The starting design is a 122-residue nanobody (VHH) directed at a response regulator receiver domain-containing protein from Kriegella. All structures and binding outcomes here come from computation, and none has been measured.

Target: MKSVVYIIDDNMVSEFATKMVLQQSSIACDIFSFDNAEIGLENFVDSIKKGKNIPDVILLDLNMPGMDGWDFLAQLKTIAYPKNKIAIYVLSTFTSAKTREKARSHELVAGLFERPLSKINAESILSEKTD

Starting binder: QVQLVESGGGLVQAGGSLRLSCAASGLTISRADMGWFRQAPGKEREFVAAILRGGITVYADSVKGRFTISRDNSKNTQYLQMNSLKPEDTAVYYCAAFEKTSGYGGRFFVYWGQGTQVTVSS

This is the structural model for those sequences.
């Protein structure tokens, strides 16, 4: 069964770059992309309720208008879901020491990557589902 | 059903130009991210250029300044103008479309054309 991946990113160019690297990886996945965090959250909740197309991986941009990446994570903390089955990675164009520490210490965040996401990191993210 | 049909490939001398076309049916290109990829013998398929929803263009570093991507929404066709061609541009060129099932988000699909050969002789 293919991994289900969410991309939550309002920037058209960075969203495309992420989709492109995932499509070029040797590991097949089904990609759902959302250009704002509110719609991404709405679809996540719906997938849990229906038990269908639940993401295995969420690739989350930090900087979005309205609900940003940290706001999205705060909302997820209020939702019952199988936390050990869903890996959330944060993507950022600039990774300060503060941002790295915030991501490292966040209970929901599996990792942080600087943009652009590399093919090696994309394949690493997708292969971790086998463990 | 979605079809992407490339045309305009061929043999050209180094320094020459070609224009590739990709006519789409079964999807509306203005609602998709459209692109070109290429694959030389023995190499992995690599990104060349894309024109995104809203008209934003993206180019691989190796083609910037030489290639121009464009589209004509009324003909549902995208184009790749390739100038100052080099032997290393020799490859099969594939049209690609990246389309979501919903405008704001949802599952997306990638559609590929069959490819058109470009050969640049030295």
């Amino acid at each position: 069964m293919k991994s289900v991946v969410y991309i939550i990113d309002d920037n058209m160019v960075s969203e495309f770059a992420t989709k492109m690297v995932l499509q070029q990886s040797s590991i097949a996945c089904d990609i759902f992309s959302f250009d704002n965090a509110e719609i991404g959250l709405e679809n996540f909740v719906d997938s849990i309720k229906k038990g269908k197309n639940i993401p295995d991986v969420i690739l989350l941009d930090l900087n979005m208008p309205g609900m940003d990446g940290w706001d999205f994570l705060a909302q997820l903390k209020t939702i019952a879901y199988p936390k050990n089955k869903i890996a959330i990675y944060v993507l950022s164009t600039f990774t300060s020491a503060k941002t790295r520490e915030k991501a490292r210490s966040h209970e929901l965040v599996a990792g942080l990557f600087e943009r652009p996401l590399s093919k090696i990191n994309a394949e690493s993210i997708l292969s971790e589902k086998t463990d | 059903q979605v079809q992407l049909v490339e045309s305009g490939g061929g043999l050209v001398q180094a320094g020459g130009s070609l224009r590739l076309s990709c006519a789409a049916s079964g999807l509306t290109i203005s609602r998709a991210d459209m692109g070109w990829f290429r694959q030389a013998p023995g190499k992995e398929r690599e990104f060349v250029a894309a024109i995104l929803r809203g008209g934003i263009t993206v180019y691989a570093d190796s083609v910037k300044g030489r290639f121009t991507i464009s589209r004509d929404n009324s003909k549902n066709t995208q184009y790749l103008q390739m100038n100052s061609l080099k032997p290393e541009d020799t490859a099969v060129y594939y049209c690609a479309a990246f389309e979501k099932t919903s405008g704001y988000g949802g599952r997306f699909f990638v559609y590929w054309g069959q490819g058109t050969q470009v050969t640049v002789s030295s």

Numbering is sequential along each chain, not by an antibody scheme. Binder Phe47, Ala50, Leu52 and Phe98 surround the target's helical Phe16, while the CDR3 backbone pairs with the target strand at Ile31 and Ser33. Each design modifies the baseline, the best binder so far.

The first design combines p.Phe98Trp and p.Lys100Arg. Phe98 rests on target Phe16, and Lys100 grazes target Glu15 and Ser33. Do these swaps improve complementarity?

Prediction: No, binding worsens greatly. The binder has no reliable placement, and the contacts do not explain why. The baseline stands.

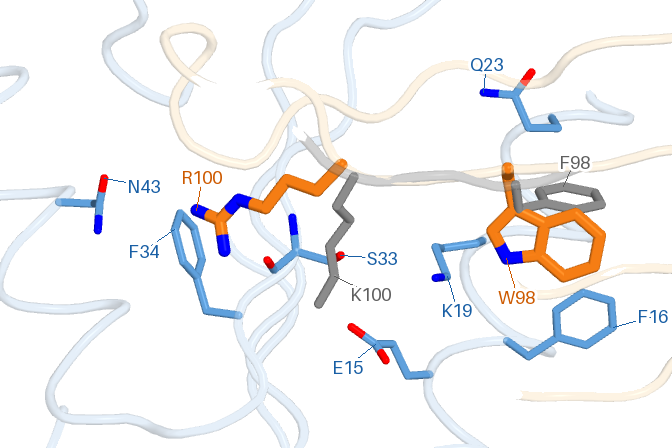
Swaps p.Phe98Trp and p.Lys100Arg overlaid on the earlier pose near target Glu15, Phe16 and Ser33, with old side chains gray, new ones orange and target residues blue. Dashes in these pictures mark polar contacts in a single prediction; the text counts only contacts that most of the models share.

Next come p.Tyr104Gly and p.Arg107Pro. Tyr104 has no lasting contact, while Arg107 salt-bridges target Asp30, lies against Phe32 and hydrogen-bonds to Asn53. Does this design have better affinity than the baseline?

Prediction: No, poorer affinity, with an uncertain pose. Proline lacks arginine's charge and may distort the strand pairing, though the glycine could also contribute.

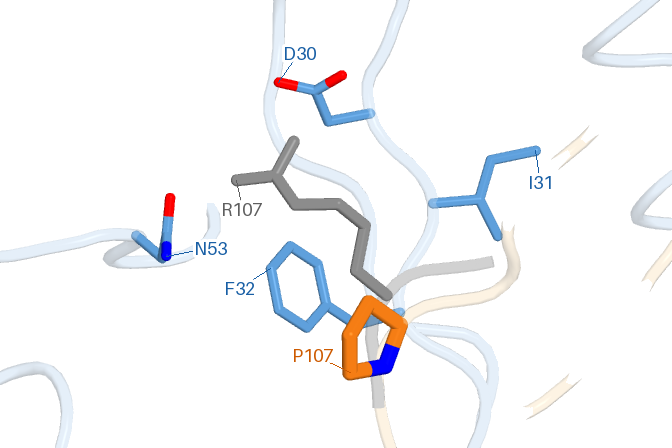
Swap p.Arg107Pro beside target Asp30, Phe32 and Asn53.

Consider p.Thr101Ser with p.Val110Leu. Thr101 makes no regular contact, and Val110 touches target Gln23. Would you call this a gain or a loss for binding?

Prediction: Seemingly neither, so the baseline stays. Ser101 remains free, Leu110 still touches Gln23, and binder Val58 now meets target Val13. These conservative swaps appear tolerated.

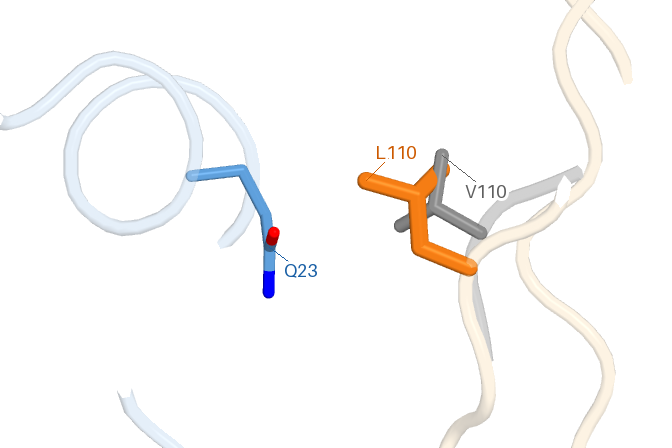
Swap p.Val110Leu beside target Gln23.

Now take p.Ala50Met and p.Phe108His. Ala50 sits against target Phe16, while Phe108 leans on target Lys19 and bonds to Ile31 backbone to backbone. How does affinity compare with the baseline?

Prediction: It falls far short, and no dependable pose emerges. Methionine may crowd Phe16, or polar histidine may suit its site poorly.

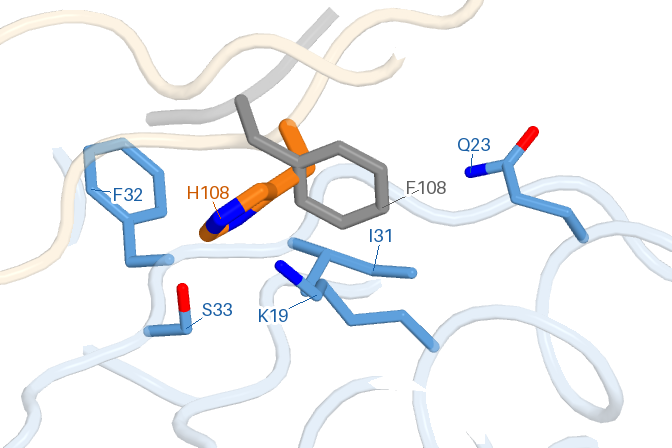
Swap p.Phe108His overlaid on the earlier pose near target Lys19 and Ile31.

Swaps p.Lys100Arg and p.Tyr104Arg replace the lysine that skims target Glu15 and Ser33 and the unengaged tyrosine. Do they impair binding?

Prediction: No, binding improves greatly, making this the baseline. Arg100 salt-bridges target Glu15 and Asp35, and both touches and hydrogen-bonds to Ser33. Arg104 lies against target Ile39 and pairs its backbone with Asp35. Arginine's reach and charge plausibly suit this acidic patch, though neither swap can be credited alone.

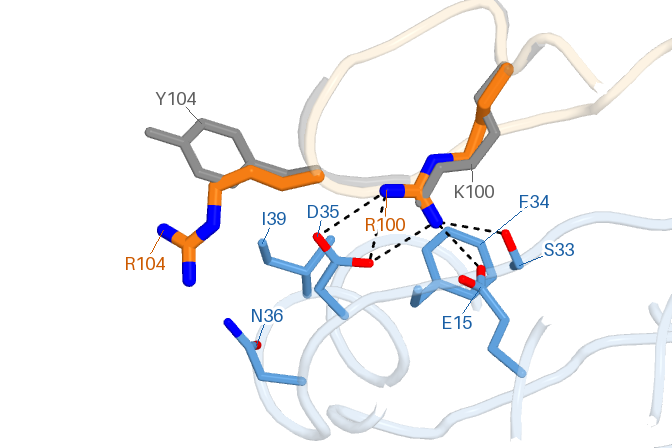
Swaps p.Tyr104Arg and p.Lys100Arg near target Glu15, Ser33, Asp35 and Ile39.

Try p.Arg100Val with p.Arg107Leu. Arg100 holds target Glu15, Ser33 and Asp35, and Arg107 meets target Phe32 and Asn53. Does the fit improve?

Prediction: No, binding worsens sharply. Val100 loses steady contact, and Leu107 keeps only Phe32. Hydrocarbon side chains cannot replace the polar bonds, which probably accounts for the drop.

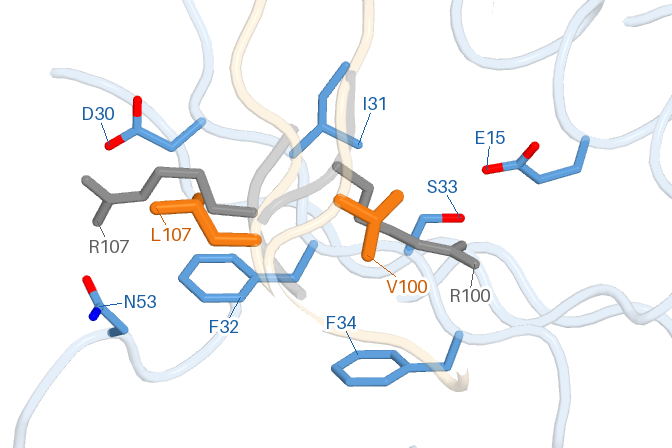
Swaps p.Arg107Leu and p.Arg100Val near target Glu15, Phe32, Ser33 and Asn53.

The next pair is p.Arg53Tyr and p.Phe98Asn. Arg53 touches target Met12 and salt-bridges Glu15, though close to the like-charged Lys19. Phe98 contacts target Phe16. Is affinity better?

Prediction: No, much poorer, without a trustworthy pose. Losing the charge, the aromatic packing or both could be responsible.

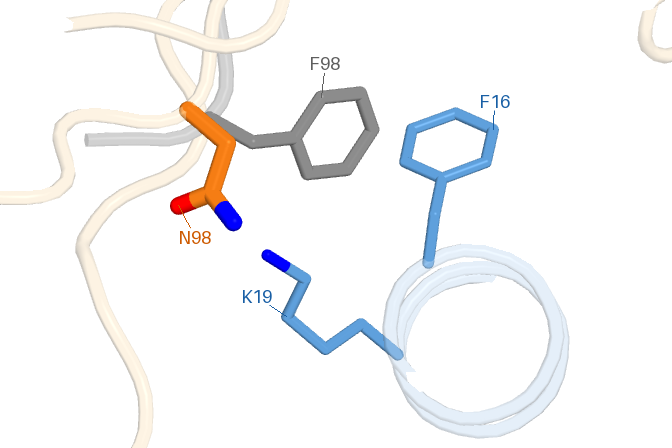
Swap p.Phe98Asn overlaid on the earlier pose beside target Phe16 and Lys19.

Turn to p.Leu52Val and p.Gly106Gln. Leu52 nestles among target Met12, Val13 and Phe16, and Gly106 pairs with the backbone of target Ser33. In your view, is this a gain or a loss?

Prediction: Seemingly a large loss, with the placement unresolved. Valine may underfill the hydrophobic patch, or a side chain at 106 may disturb the pairing.

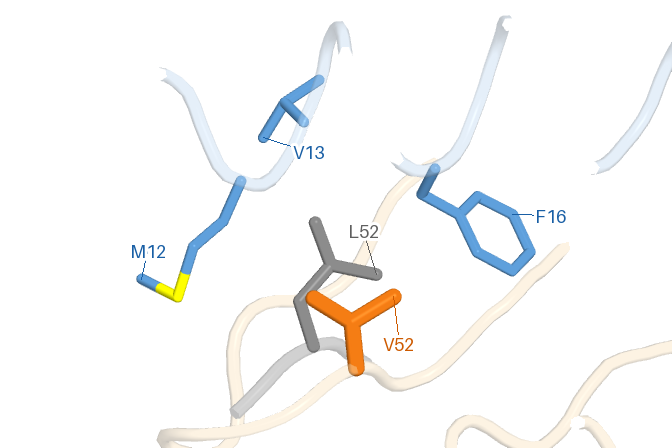
Swap p.Leu52Val beside target Met12, Val13 and Phe16.

Here p.Phe98Trp accompanies p.Phe109Thr. Phe98 rests on target Phe16, while Phe109 has no stable contact. How does affinity compare with the baseline?

Prediction: It outperforms the baseline and replaces it. Trp98 spans target Phe16 and Lys19 and hydrogen-bonds to Gln23, while Thr109 stays unengaged. Binder Arg100 loses its bridge to target Glu15, and Phe108 its packing against target Ile31. The larger ring and its NH plausibly help, though their effect is not isolated. Trp98 and Arg100 fared badly together in the first design, so context evidently matters.

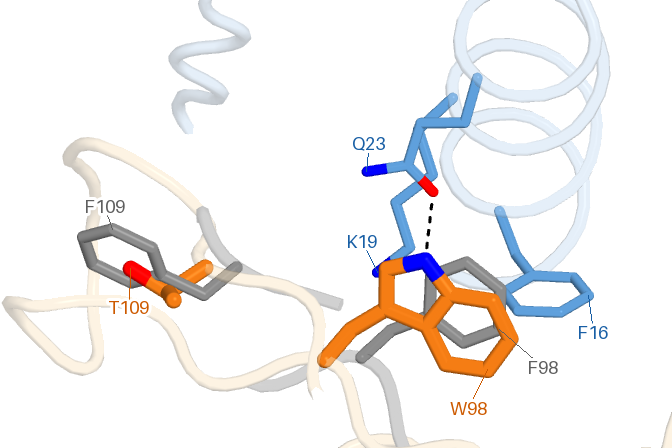
Swaps p.Phe98Trp and p.Phe109Thr, with target Phe16, Lys19 and Gln23.

Take p.Arg53Lys and p.Trp98Thr. Arg53 engages target Met12 and Glu15, and Trp98 covers target Phe16, Lys19 and Gln23. Is binding impaired?

Prediction: Yes, severely, and no convincing pose is found. Lysine preserves the charge, which casts suspicion on the lost ring, but either swap could matter.

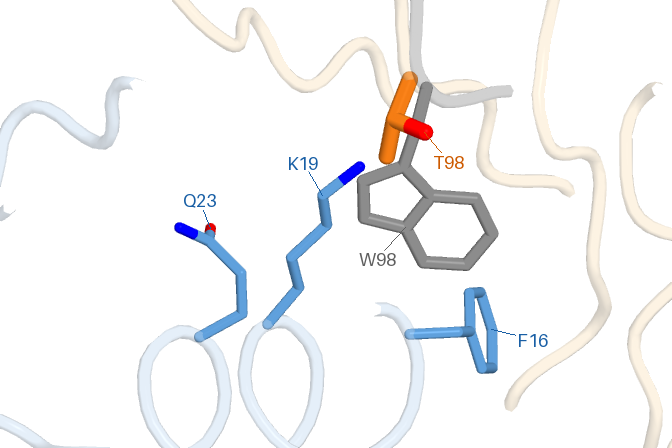
Swap p.Trp98Thr near target Phe16, Lys19 and Gln23.

Swaps p.Leu52Trp and p.Gly106Ser alter the leucine on target Met12, Val13 and Phe16 and the glycine paired with target Ser33. Does complementarity improve?

Prediction: No, binding worsens markedly, leaving the pose uncertain. Tryptophan may be the wrong shape for this patch, or position 106 may need glycine's flexibility.

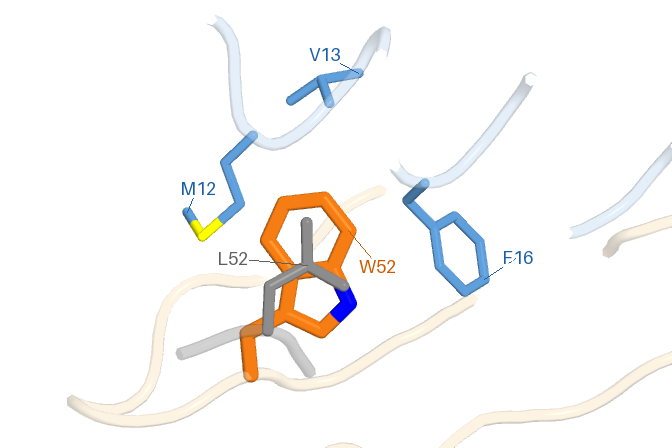
Swap p.Leu52Trp beside target Met12, Val13 and Phe16.

Now p.Arg53Tyr joins p.Arg107Gln. Arg53 bridges to target Glu15 and touches Met12, while Arg107 bridges to target Asp30 and touches Phe32. Does affinity rise?

Prediction: No, it is far poorer. Tyr53 keeps Met12 and Gln107 keeps Phe32, but both salt bridges vanish, as does binder Arg100's bridge to target Asp35. Packing apparently cannot compensate for the missing charges.

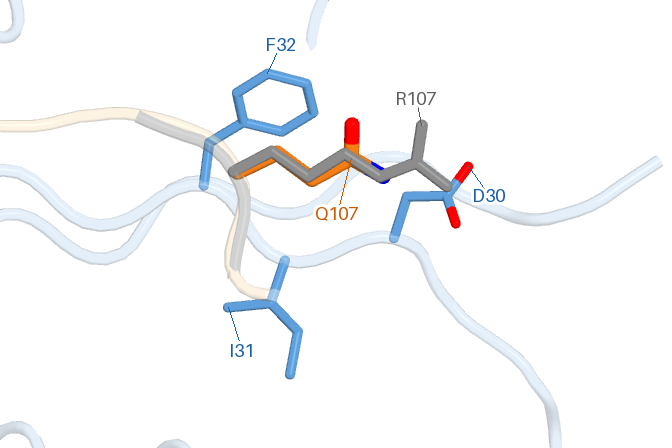
Swap p.Arg107Gln beside target Asp30 and Phe32.

The single swap p.Arg100Met replaces a residue that hydrogen-bonds to target Ser33, including its backbone, and salt-bridges Asp35. Would you expect a gain or a loss?

Prediction: Seemingly a heavy loss. Met100 only brushes Ser33. Methionine offers length without charge or hydrogen-bond donors, suggesting that arginine's tip is what counts.

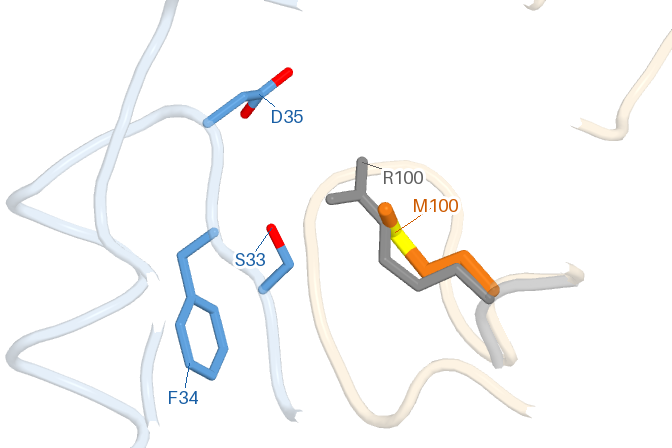
Swap p.Arg100Met near target Ser33 and Asp35.

With p.Leu52Tyr, a ring replaces the leucine contacting target Met12, Val13 and Phe16. How does affinity compare with the baseline?

Prediction: It falls short. The binder adopts a different pose, where Tyr52 hydrogen-bonds to target Asn11 and touches Asn11 and Val13. Leucine's shape seems better matched to the original site.

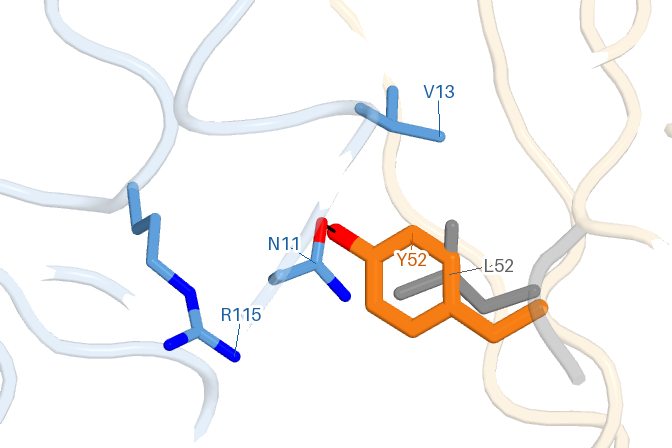
Swap p.Leu52Tyr near target Asn11 and Val13, with the old binder overlaid on the new pose.

Consider p.Phe108Ile. Phe108 lies against target Glu15, Lys19 and Ser33, with a backbone bond to Ile31. Does the swap impair binding?

Prediction: No, binding improves, and this becomes the baseline. Ile108 retains the backbone bond and packs against target Ile31 and Ser33. A hydrophobic, beta-branched residue probably suits this strand pairing.

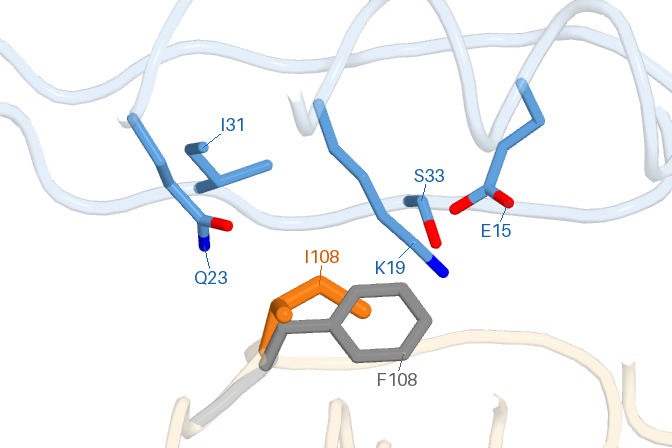
Swap p.Phe108Ile among target Glu15, Lys19, Ile31 and Ser33.

The best design overall carries p.Phe98Trp, p.Lys100Arg, p.Tyr104Arg, p.Phe108Ile and p.Phe109Thr. It has a confidently modelled interface and is predicted to bind far better than the start.

Final binder: QVQLVESGGGLVQAGGSLRLSCAASGLTISRADMGWFRQAPGKEREFVAAILRGGITVYADSVKGRFTISRDNSKNTQYLQMNSLKPEDTAVYYCAAWERTSGRGGRITVYWGQGTQVTVSS

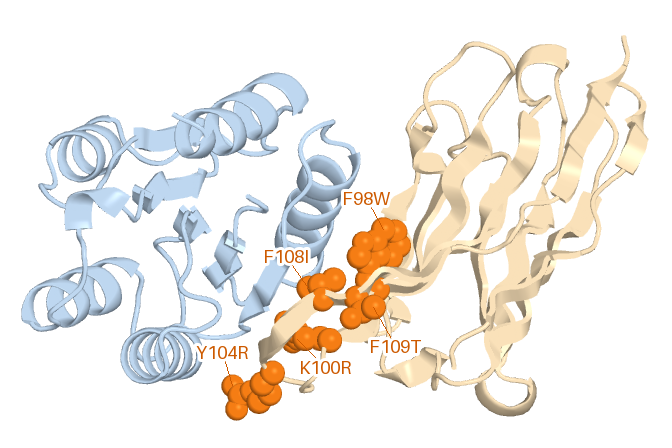
The final complex, with the target pale blue, the binder pale orange and side chains differing from the start as orange spheres.

For this target, the predictions favor hydrophobic cover over its Met12, Val13, Phe16 and Met20, supplied chiefly by binder Phe37, Phe47, Ala50, Leu52 and Trp98. Along the target strand and adjoining loop, they favor backbone pairing through binder Arg104, Gly106 and Ile108. Arginines at binder positions 53, 100 and 107 complement target Glu15, Asp35 and Asp30, while binder Asp33 and Glu44 meet target Lys19 and Lys119.

The clearest things to avoid, each tested alone, are methionine at binder position 100 and tyrosine at 52. Paired swaps also caution against replacing Arg53 or Arg107, shrinking residue 98, enlarging Ala50 or Gly106, and placing histidine at 108.